# Mutating a nanobody against UPF0102 protein FHR99_001325

The target, UPF0102 protein FHR99_001325 from Gammaproteobacteria: MRRKATAANRTQFGNFVEEQTCRWLTQQGVHILERNFRCRSGEIDIIGRHRGFLVFIEVRFRRSNRYGGAAASVDARKQLKLAKAAQFFLLRHRALQNAACRFDVIAVSGKNVQPGSDQLEFDWHRAAFSLDDISHAF

The starting nanobody, numbered sequentially along its chain: QVQLVESGGGLVQPGGRLRLSCAASGFTKNFILIQWYRQSPGTERELVAAIFTDDDDTDYGDSVKGRFTISRDNAKTTVYLEMNSLKPEDTATYYCSALLFSVHYWGRGTQVTVSS

Structure prediction before any mutation:
Amino acid sequence: MRRKATAANRTQFGNFVEEQTCRWLTQQGVHILERNFRCRSGEIDIIGRHRGFLVFIEVRFRRSNRYGGAAASVDARKQLKLAKAAQFFLLRHRALQNAACRFDVIAVSGKNVQPGSDQLEFDWHRAAFSLDDISHAF
Amino acid sequence: QVQLVESGGGLVQPGGRLRLSCAASGFTKNFILIQWYRQSPGTERELVAAIFTDDDDTDYGDSVKGRFTISRDNAKTTVYLEMNSLKPEDTATYYCSALLFSVHYWGRGTQVTVSS
Repeated sequence: MRRKATAANRTQFGNFVEEQTCRWLTQQGVHILERNFRCRSGEIDIIGRHRGFLVFIEVRFRRSNRYGGAAASVDARKQLKLAKAAQFFLLRHRALQNAACRFDVIAVSGKNVQPGSDQLEFDWHRAAFSLDDISHAF
Repeated sequence: QVQLVESGGGLVQPGGRLRLSCAASGFTKNFILIQWYRQSPGTERELVAAIFTDDDDTDYGDSVKGRFTISRDNAKTTVYLEMNSLKPEDTATYYCSALLFSVHYWGRGTQVTVSS
């Protein structure tokens, strides 16, 4: 039987996943700069520094009991929105404009995941796409 | 070959109006962030306004909000800066710029002089 989640439950779950992802990234040596950066052209879940890179991070969640867990792929339209949001972030952060940039995807999966659970699995796809990969016909 | 060509600068009285144009060409992407910067002698370049060439997401420097408007034409090859209620403090060389991550492209600039 499928239970219909409320908007509050989805927001609480999304906040939980993002918070756990930030904690995990910090353990991996990422310094978190900003979360949930938004502009009209797009949004970025997490912005951080890692090994000399300014990293723009997309967080994707899939439930783990469905055919091997979360997919890491980000379609071309989402890649474009991420790239535009990243450029707008750079416009507003003058000290970072010369930084080498990277686009990462964190695929998050878990079984019976709830607030307070440590059962999340993180799959970190560094440099998952580049500006050259972005096809734009829109 | 990327080119940015400014036009529309000149001499105007305080309270006056000018429209600057930036013709952008040679880009292989159509989601370019076009910017206007200005610089007065003895100062650093200051961001005035910015717009993406494929949508209307914009940003403005605090000193020009409400007085200046950035826009683009239907062909998406020219970006405009409408400058209203001009003040002597707006006197500067105005540069069109394009940012594609860490790569900056700059025009040669156009002079705006606001003097009574």

All structures and outcomes described here are computed predictions, and none comes from an experiment.

1. D55T is predicted to be very harmful compared with the starting design, our first template. Asp55, in the binder's CDR2, forms a salt bridge with target Lys84. Threonine has no charge to offer that lysine, and the mutant cannot be placed reliably on the target. The charge pair probably helps to anchor this template, which stays as it is.

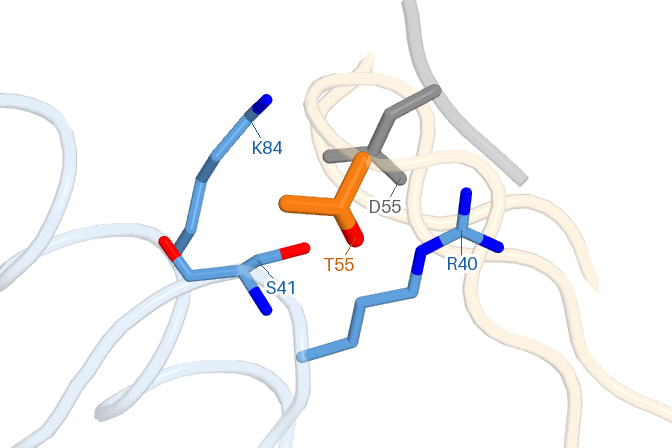
D55T laid onto the template's pose near target Arg40, Ser41 and Lys84, with the old side chain in gray, the new one in orange and target residues in blue. The close-ups each come from a single predicted structure, whose polar contacts are dashed; the text follows the consensus of the predictions, so the two can differ.

2. With F52Q, the modelled interface improves greatly. Phe52 in CDR2 lies against Lys84, Gln87 and Phe88 on a target helix. Glutamine still reaches Lys84 and Phe88, and its amide hydrogen-bonds to Gln87. The backbone of binder Phe31 also gains a bond to Gln87, while binder Asp54 and Asp59 add contacts with target Lys84 and Leu91, respectively. A slimmer side chain may let the surrounding loops settle closer. This mutant becomes the template.

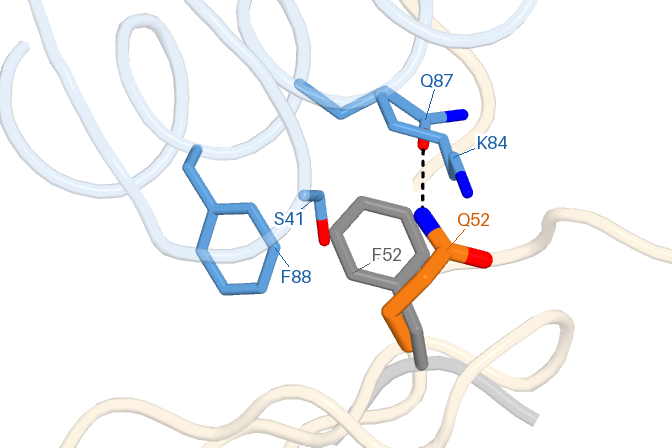
F52Q beside target Ser41, Lys84, Gln87 and Phe88.

3. T28V/F31L/D59N scores far below the template, and its position on the target is uncertain. In CDR1, Thr28 only grazes target His136, but Phe31 covers Leu80, Lys84, Leu131 and Ile134. Asp59 in CDR2 pairs with target Arg92. Shrinking the ring or neutralizing the acid could each be costly, but their effects cannot be separated here. None of the mutations is kept.

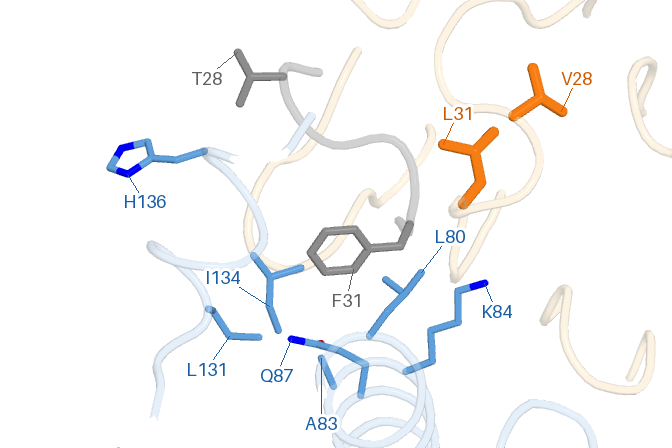
F31L and T28V, with target residues including Leu80, Lys84, Leu131, Ile134 and His136.

4. Q52S is predicted to weaken binding sharply. Binder Gln52 spans target Lys84 and Phe88 and bonds to Gln87, whereas serine makes only a hydrogen bond to Lys84, and the nanobody sits differently. Polarity alone is evidently not enough: the position seems to need a side chain long enough to fill the space against the helix. The template keeps Gln52.

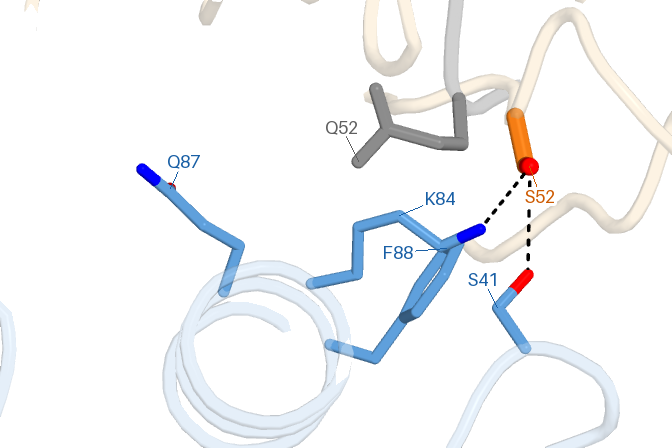
Q52S near target Ser41, Lys84, Gln87 and Phe88.

5. V103M leaves predicted binding essentially unchanged. Neither valine nor methionine at this CDR3 position keeps a steady contact with the target, so the longer hydrophobic side chain appears to have nothing to grip. Lying in a binding loop does not by itself put a residue in the interface. The mutation is not carried forward.

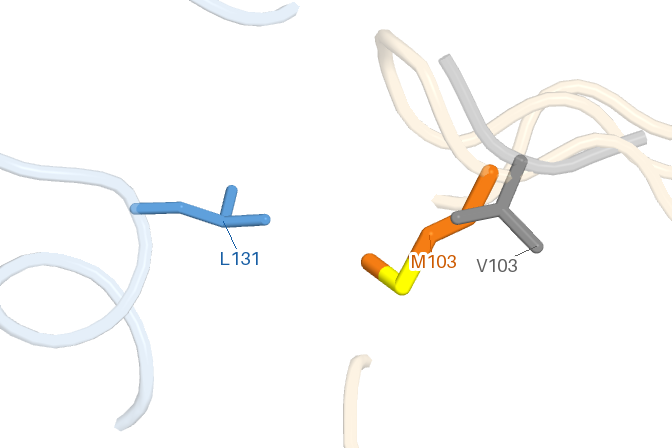
V103M shown with target Leu131.

6. S102D is predicted to be harmless, though no more than that. Ser102 in CDR3 rests against target Asn98, while aspartate only brushes nearby Gln97, Ala99 and Ala100. None of these offers a positive charge, which may be why the acid earns nothing. Serine stays.

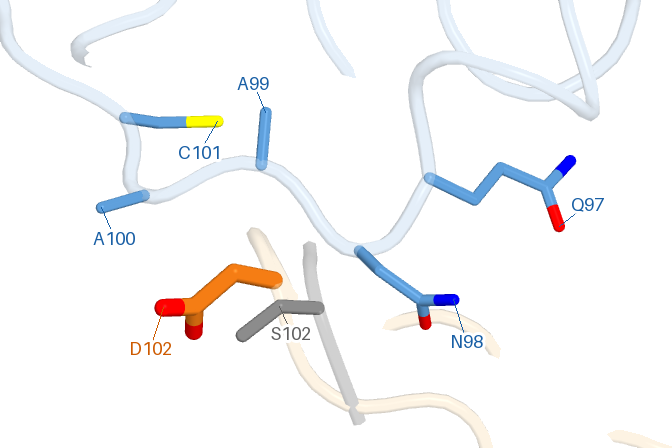
S102D alongside target residues Gln97 to Cys101.

7. The modelled interface deteriorates badly with D57W. Asp57 in CDR2 hydrogen-bonds to the backbone of target Arg40 and Ser41 and to the Ser41 side chain, and it also touches Phe88. Tryptophan is far larger and cannot accept hydrogen bonds as a carboxylate does, a likely reason why no dependable arrangement of the complex emerges. The template retains Asp57.

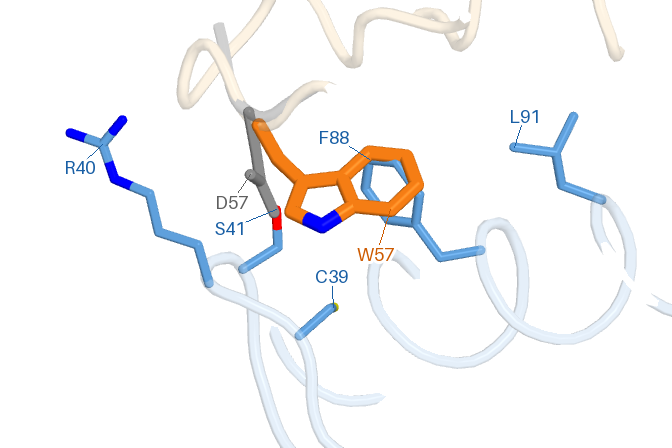
D57W laid onto the template's pose, near target Arg40, Ser41, Phe88 and Leu91.

8. N30S scores about level with the template. Asn30 in CDR1 hydrogen-bonds to His136 and contacts Phe138, at the target's C-terminal end. Serine keeps only the Phe138 contact, while binder Asp57 gains a salt bridge with target Arg40. Either the changes offset each other or the bond to the chain's end is worth little. Asn30 remains.

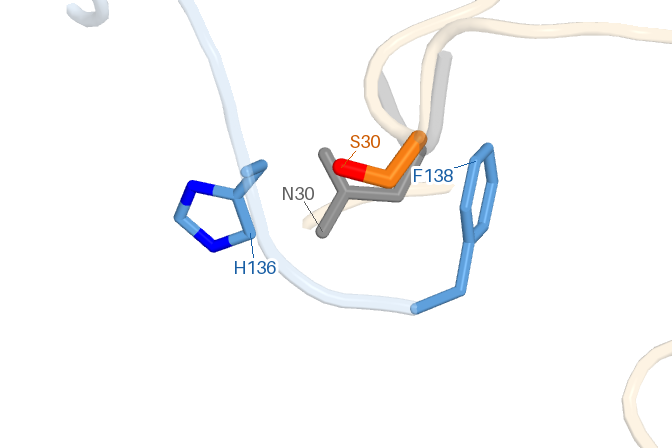
N30S next to target His136 and Phe138.

9. Predicted binding is reduced by S102T. Threonine keeps serine's contact with target Asn98 and adds one with Gln97, but over in CDR2, binder Asp59 loses touch with target Leu91. Branching close to the backbone might nudge CDR3, since unbranched aspartate was tolerated here, though the contacts give no clear explanation. The mutation is dropped.

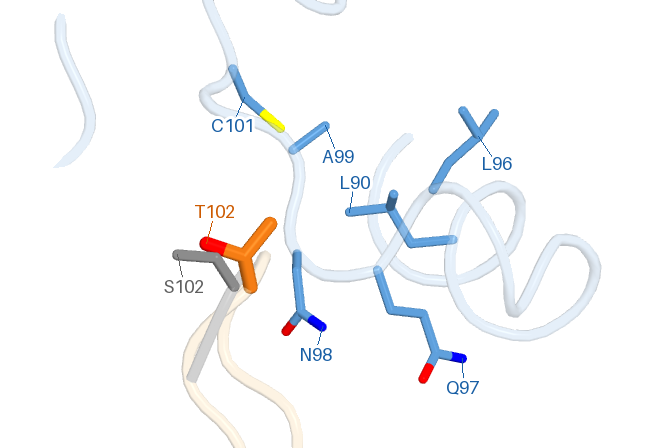
S102T among target residues including Leu90, Gln97, Asn98 and Cys101.

10. F31Y is predicted to be neutral. Like phenylalanine, tyrosine at this CDR1 position lies against target Leu80, Lys84 and Ile134 and keeps the backbone hydrogen bond to Gln87, although the Leu131 contact disappears. The shared aromatic ring seems to do the work, with the hydroxyl finding no partner. The template keeps Phe31.

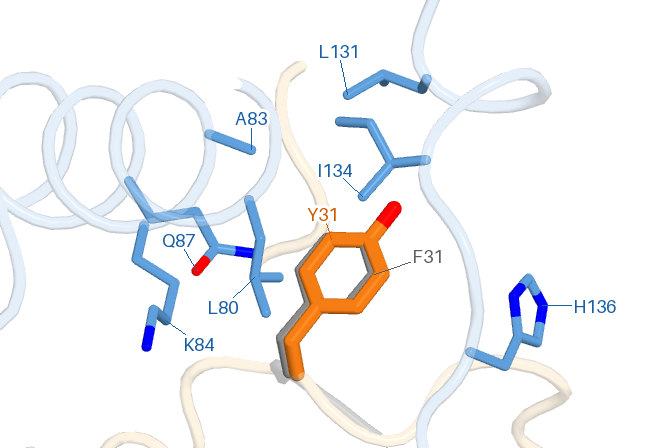
F31Y with target residues including Leu80, Lys84, Gln87, Leu131 and Ile134.

11. D57E/F101W/S102D is predicted to weaken binding severely, leaving no trustworthy model of the complex. Phe101 in CDR3 occupies a largely hydrophobic patch formed by target Ala83, Ala86, Gln87, Leu90, Phe103 and Leu131, where tryptophan may be too big. Glutamate at binder position 57 keeps the charge but could overshoot the target's Arg40–Ser41 loop. S102D was harmless alone, so suspicion falls on the other mutations, without singling out either. The template is unchanged.

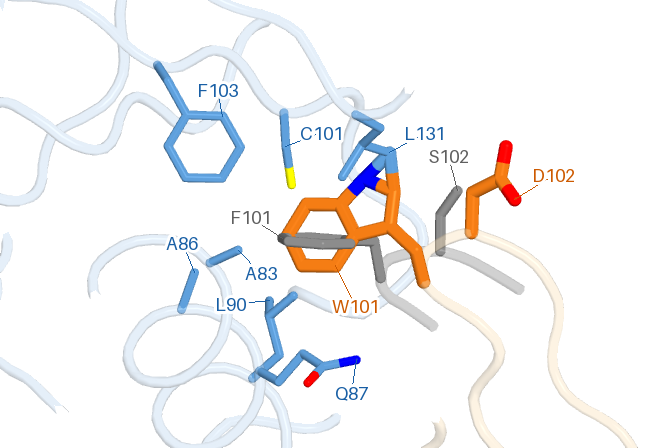
F101W and S102D, with target residues including Ala83, Ala86, Leu90, Phe103 and Leu131.

12. K29E/Q52I/D55T scores above the template and replaces it. The nanobody shifts on the target. In CDR1, Glu29 trades lysine's bond to the backbone of target Ile134 for a bond to Ser135 and contact with Leu131. Ile52 gives up the hydrogen bond to target Gln87 and lays a hydrophobic side chain against Gln87, Phe88 and Leu91. Thr55 loses the links to target Ser41 and Lys84, and only skims Arg40 and Ser41.

Elsewhere, binder Leu33 moves from target Gln87 to Leu90, binder Gln35 bonds to target Gln97, and binder Phe31 leaves target Leu131 and Ile134 for closer contact with Gln87. The gain belongs to the combination. D55T was very harmful in the starting design, so the shifted arrangement presumably no longer depends on that salt bridge.

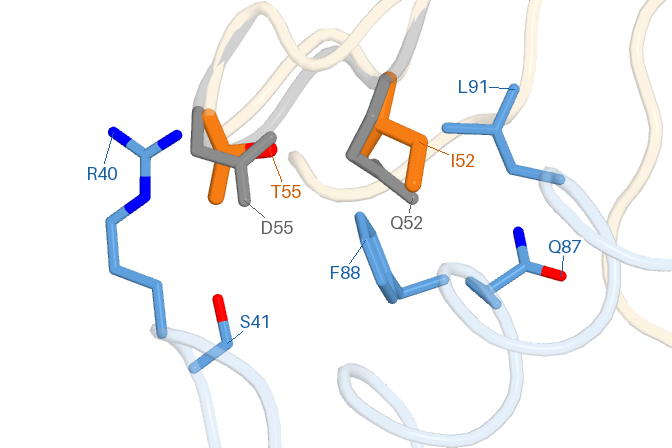
Q52I and D55T, with the old binder laid onto the new pose, near target Arg40, Ser41, Gln87, Phe88 and Leu91.

13. With T28E/L33Y/D57L, predicted binding is greatly reduced, and the mutant finds no well-defined place on the target. Binder Thr28 has only a glancing contact with target Ser135. Leu33 in CDR1, however, sits against target Leu90 and Leu91, where tyrosine may be too bulky. Binder Asp57 now forms a salt bridge with target Arg40, which leucine cannot do. Any of these changes could contribute, and none is adopted.

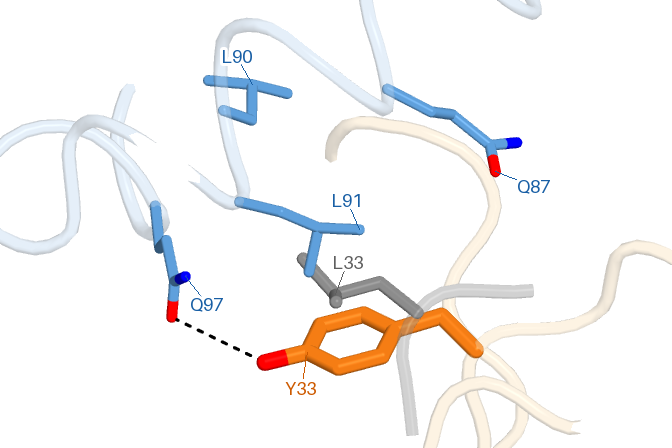
L33Y facing target Gln87, Leu90, Leu91 and Gln97.

14. A50V/D57M/D59Y also falls far below the template, with no reliable placement. These CDR2 mutations enlarge Ala50, which just reaches target Leu91, and remove the acids that pair with target arginines: Asp57 with Arg40, and Asp59, in this template, with Arg94. Hydrophobic side chains are plausibly a poor match for such a positively charged surface, though the individual costs are unknown. The template stands.

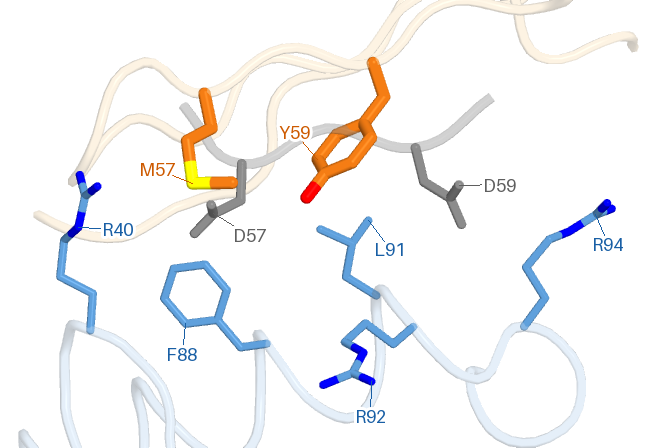
D57M and D59Y near target Arg40, Phe88, Leu91, Arg92 and Arg94.

15. T55D, which restores the original aspartate, is predicted to be very harmful. Where binder Thr55 lightly touched target Arg40 and Ser41, aspartate remakes the salt bridge with Lys84. Other earlier contacts return too: binder Asp59 with target Arg92, and binder Phe31 with target Leu131. Meanwhile, binder Glu29, Leu33 and Gln35 lose their links to target Ser135, Leu90 and Gln97, respectively. The salt bridge seems to pull toward the earlier arrangement, which no longer suits the rest of the sequence. Thr55 stays, and the contrast with mutant 1 shows how much a mutation's value depends on its template.

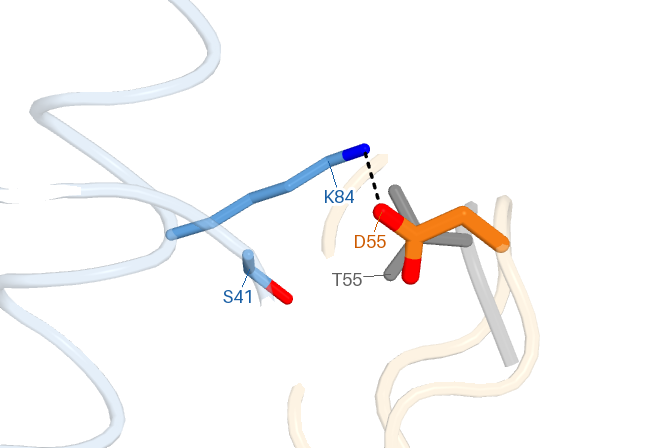
T55D, with the old binder laid onto the new pose, near target Ser41 and Lys84.

16. F31K makes the modelled interface deteriorate steeply, to the point that the nanobody's position is unresolved. Binder Phe31 covers target Leu80, Ala83, Lys84 and Gln87. Lysine removes the flat hydrophobic ring and would bring a positive charge close to Lys84. Together with the tolerance of tyrosine, this suggests a site suited to an uncharged aromatic residue. Phe31 is retained.

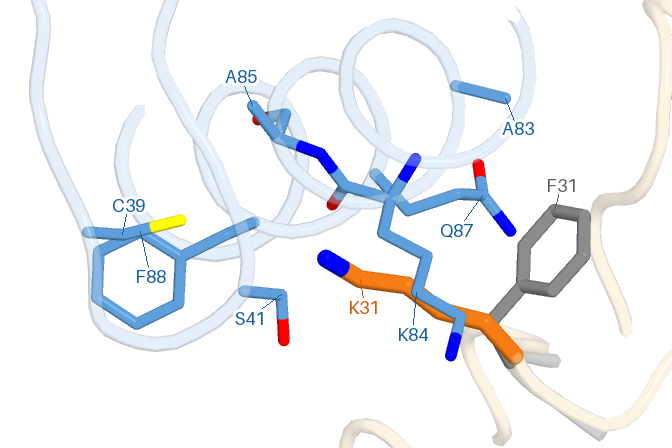
F31K laid onto the template's pose, near target residues including Ala83, Lys84, Gln87 and Phe88.

17. L33N is predicted to weaken binding substantially. Binder Leu33 nestles against target Leu90 and Leu91, whereas asparagine makes only faint contact with Gln87, Leu91 and Gln97. Binder Glu29 gains contact with target Ser135, but binder Ser102 loses its hydrogen bond to the backbone of target Cys101. The residues are similar in size, so the loss probably reflects a polar amide facing a hydrophobic surface. Leucine stays.

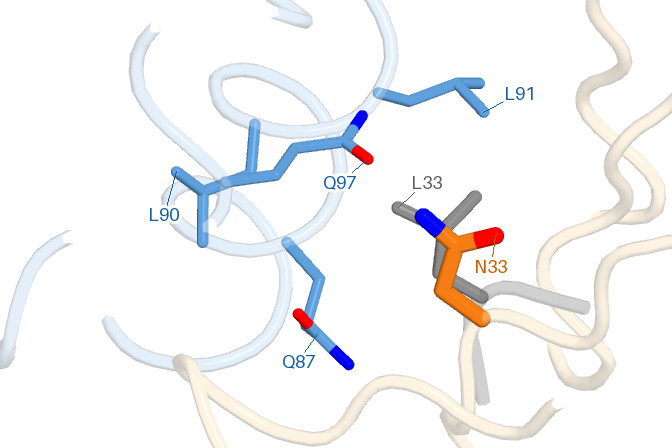
L33N opposite target Gln87, Leu90, Leu91 and Gln97.

18. F101L is predicted to be helpful and is carried forward. Leucine at this CDR3 position gives up phenylalanine's contacts with target Ala83 and Ala86, but still touches Gln87, Cys101, Phe103 and Leu131 and keeps the backbone bond to Gln87. Binder Phe31 regains target Leu131, while binder His104 loses a bond to target Asn98. The smaller hydrophobic side chain may fit the patch more comfortably, although the contacts alone do not make the gain obvious.

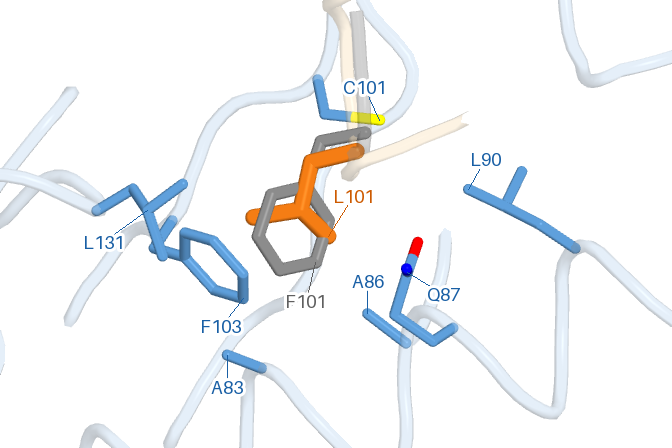
F101L with target residues including Ala83, Ala86, Gln87, Cys101, Phe103 and Leu131.

Mutant 18 is the best design overall. It carries K29E/F52I/D55T/F101L relative to the starting nanobody, scores far above it, and has a confidently predicted interface.

Its sequence: QVQLVESGGGLVQPGGRLRLSCAASGFTENFILIQWYRQSPGTERELVAAIITDTDDTDYGDSVKGRFTISRDNAKTTVYLEMNSLKPEDTATYYCSALLLSVHYWGRGTQVTVSS

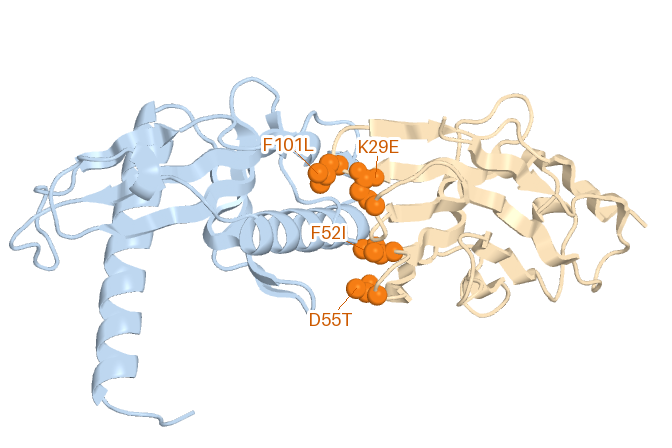
The whole final complex, with the target in pale blue, the binder in pale orange and the side chains that differ from the start as orange spheres.

For this target, the predictions favor a binder that covers the helical surface from Leu80 to Leu91 with well-fitted hydrophobic side chains. That means an aromatic residue at binder position 31 over target Leu80 and Lys84, leucine at 33 against target Leu90 and Leu91, and leucine in preference to phenylalanine at 101, beside target Phe103 and Leu131. Binder position 52 favors a medium-sized side chain next to target Phe88: glutamine, or isoleucine in the final combination. Target Gln87 is a central partner, hydrogen-bonding to the backbone of binder Phe31, Leu99 and Leu101.

Around this core, the favored design meets the target's positive charges with acids, pairing binder Asp54 with Lys84, Asp57 with Arg40 and Asp59 with Arg94. Every mutant that replaces Asp57 or Asp59 scores far lower, although only D57W was tried alone. An additional salt bridge is not always welcome, since binder position 55 favors aspartate in the starting design but threonine once Glu29 and Ile52 are present.

The changes tried at binder positions 30 and 103 make little difference. The predictions argue against lysine at 31, a polar residue such as asparagine at 33, a side chain as short as serine at 52, the bulk of tryptophan at 57 and threonine at 102.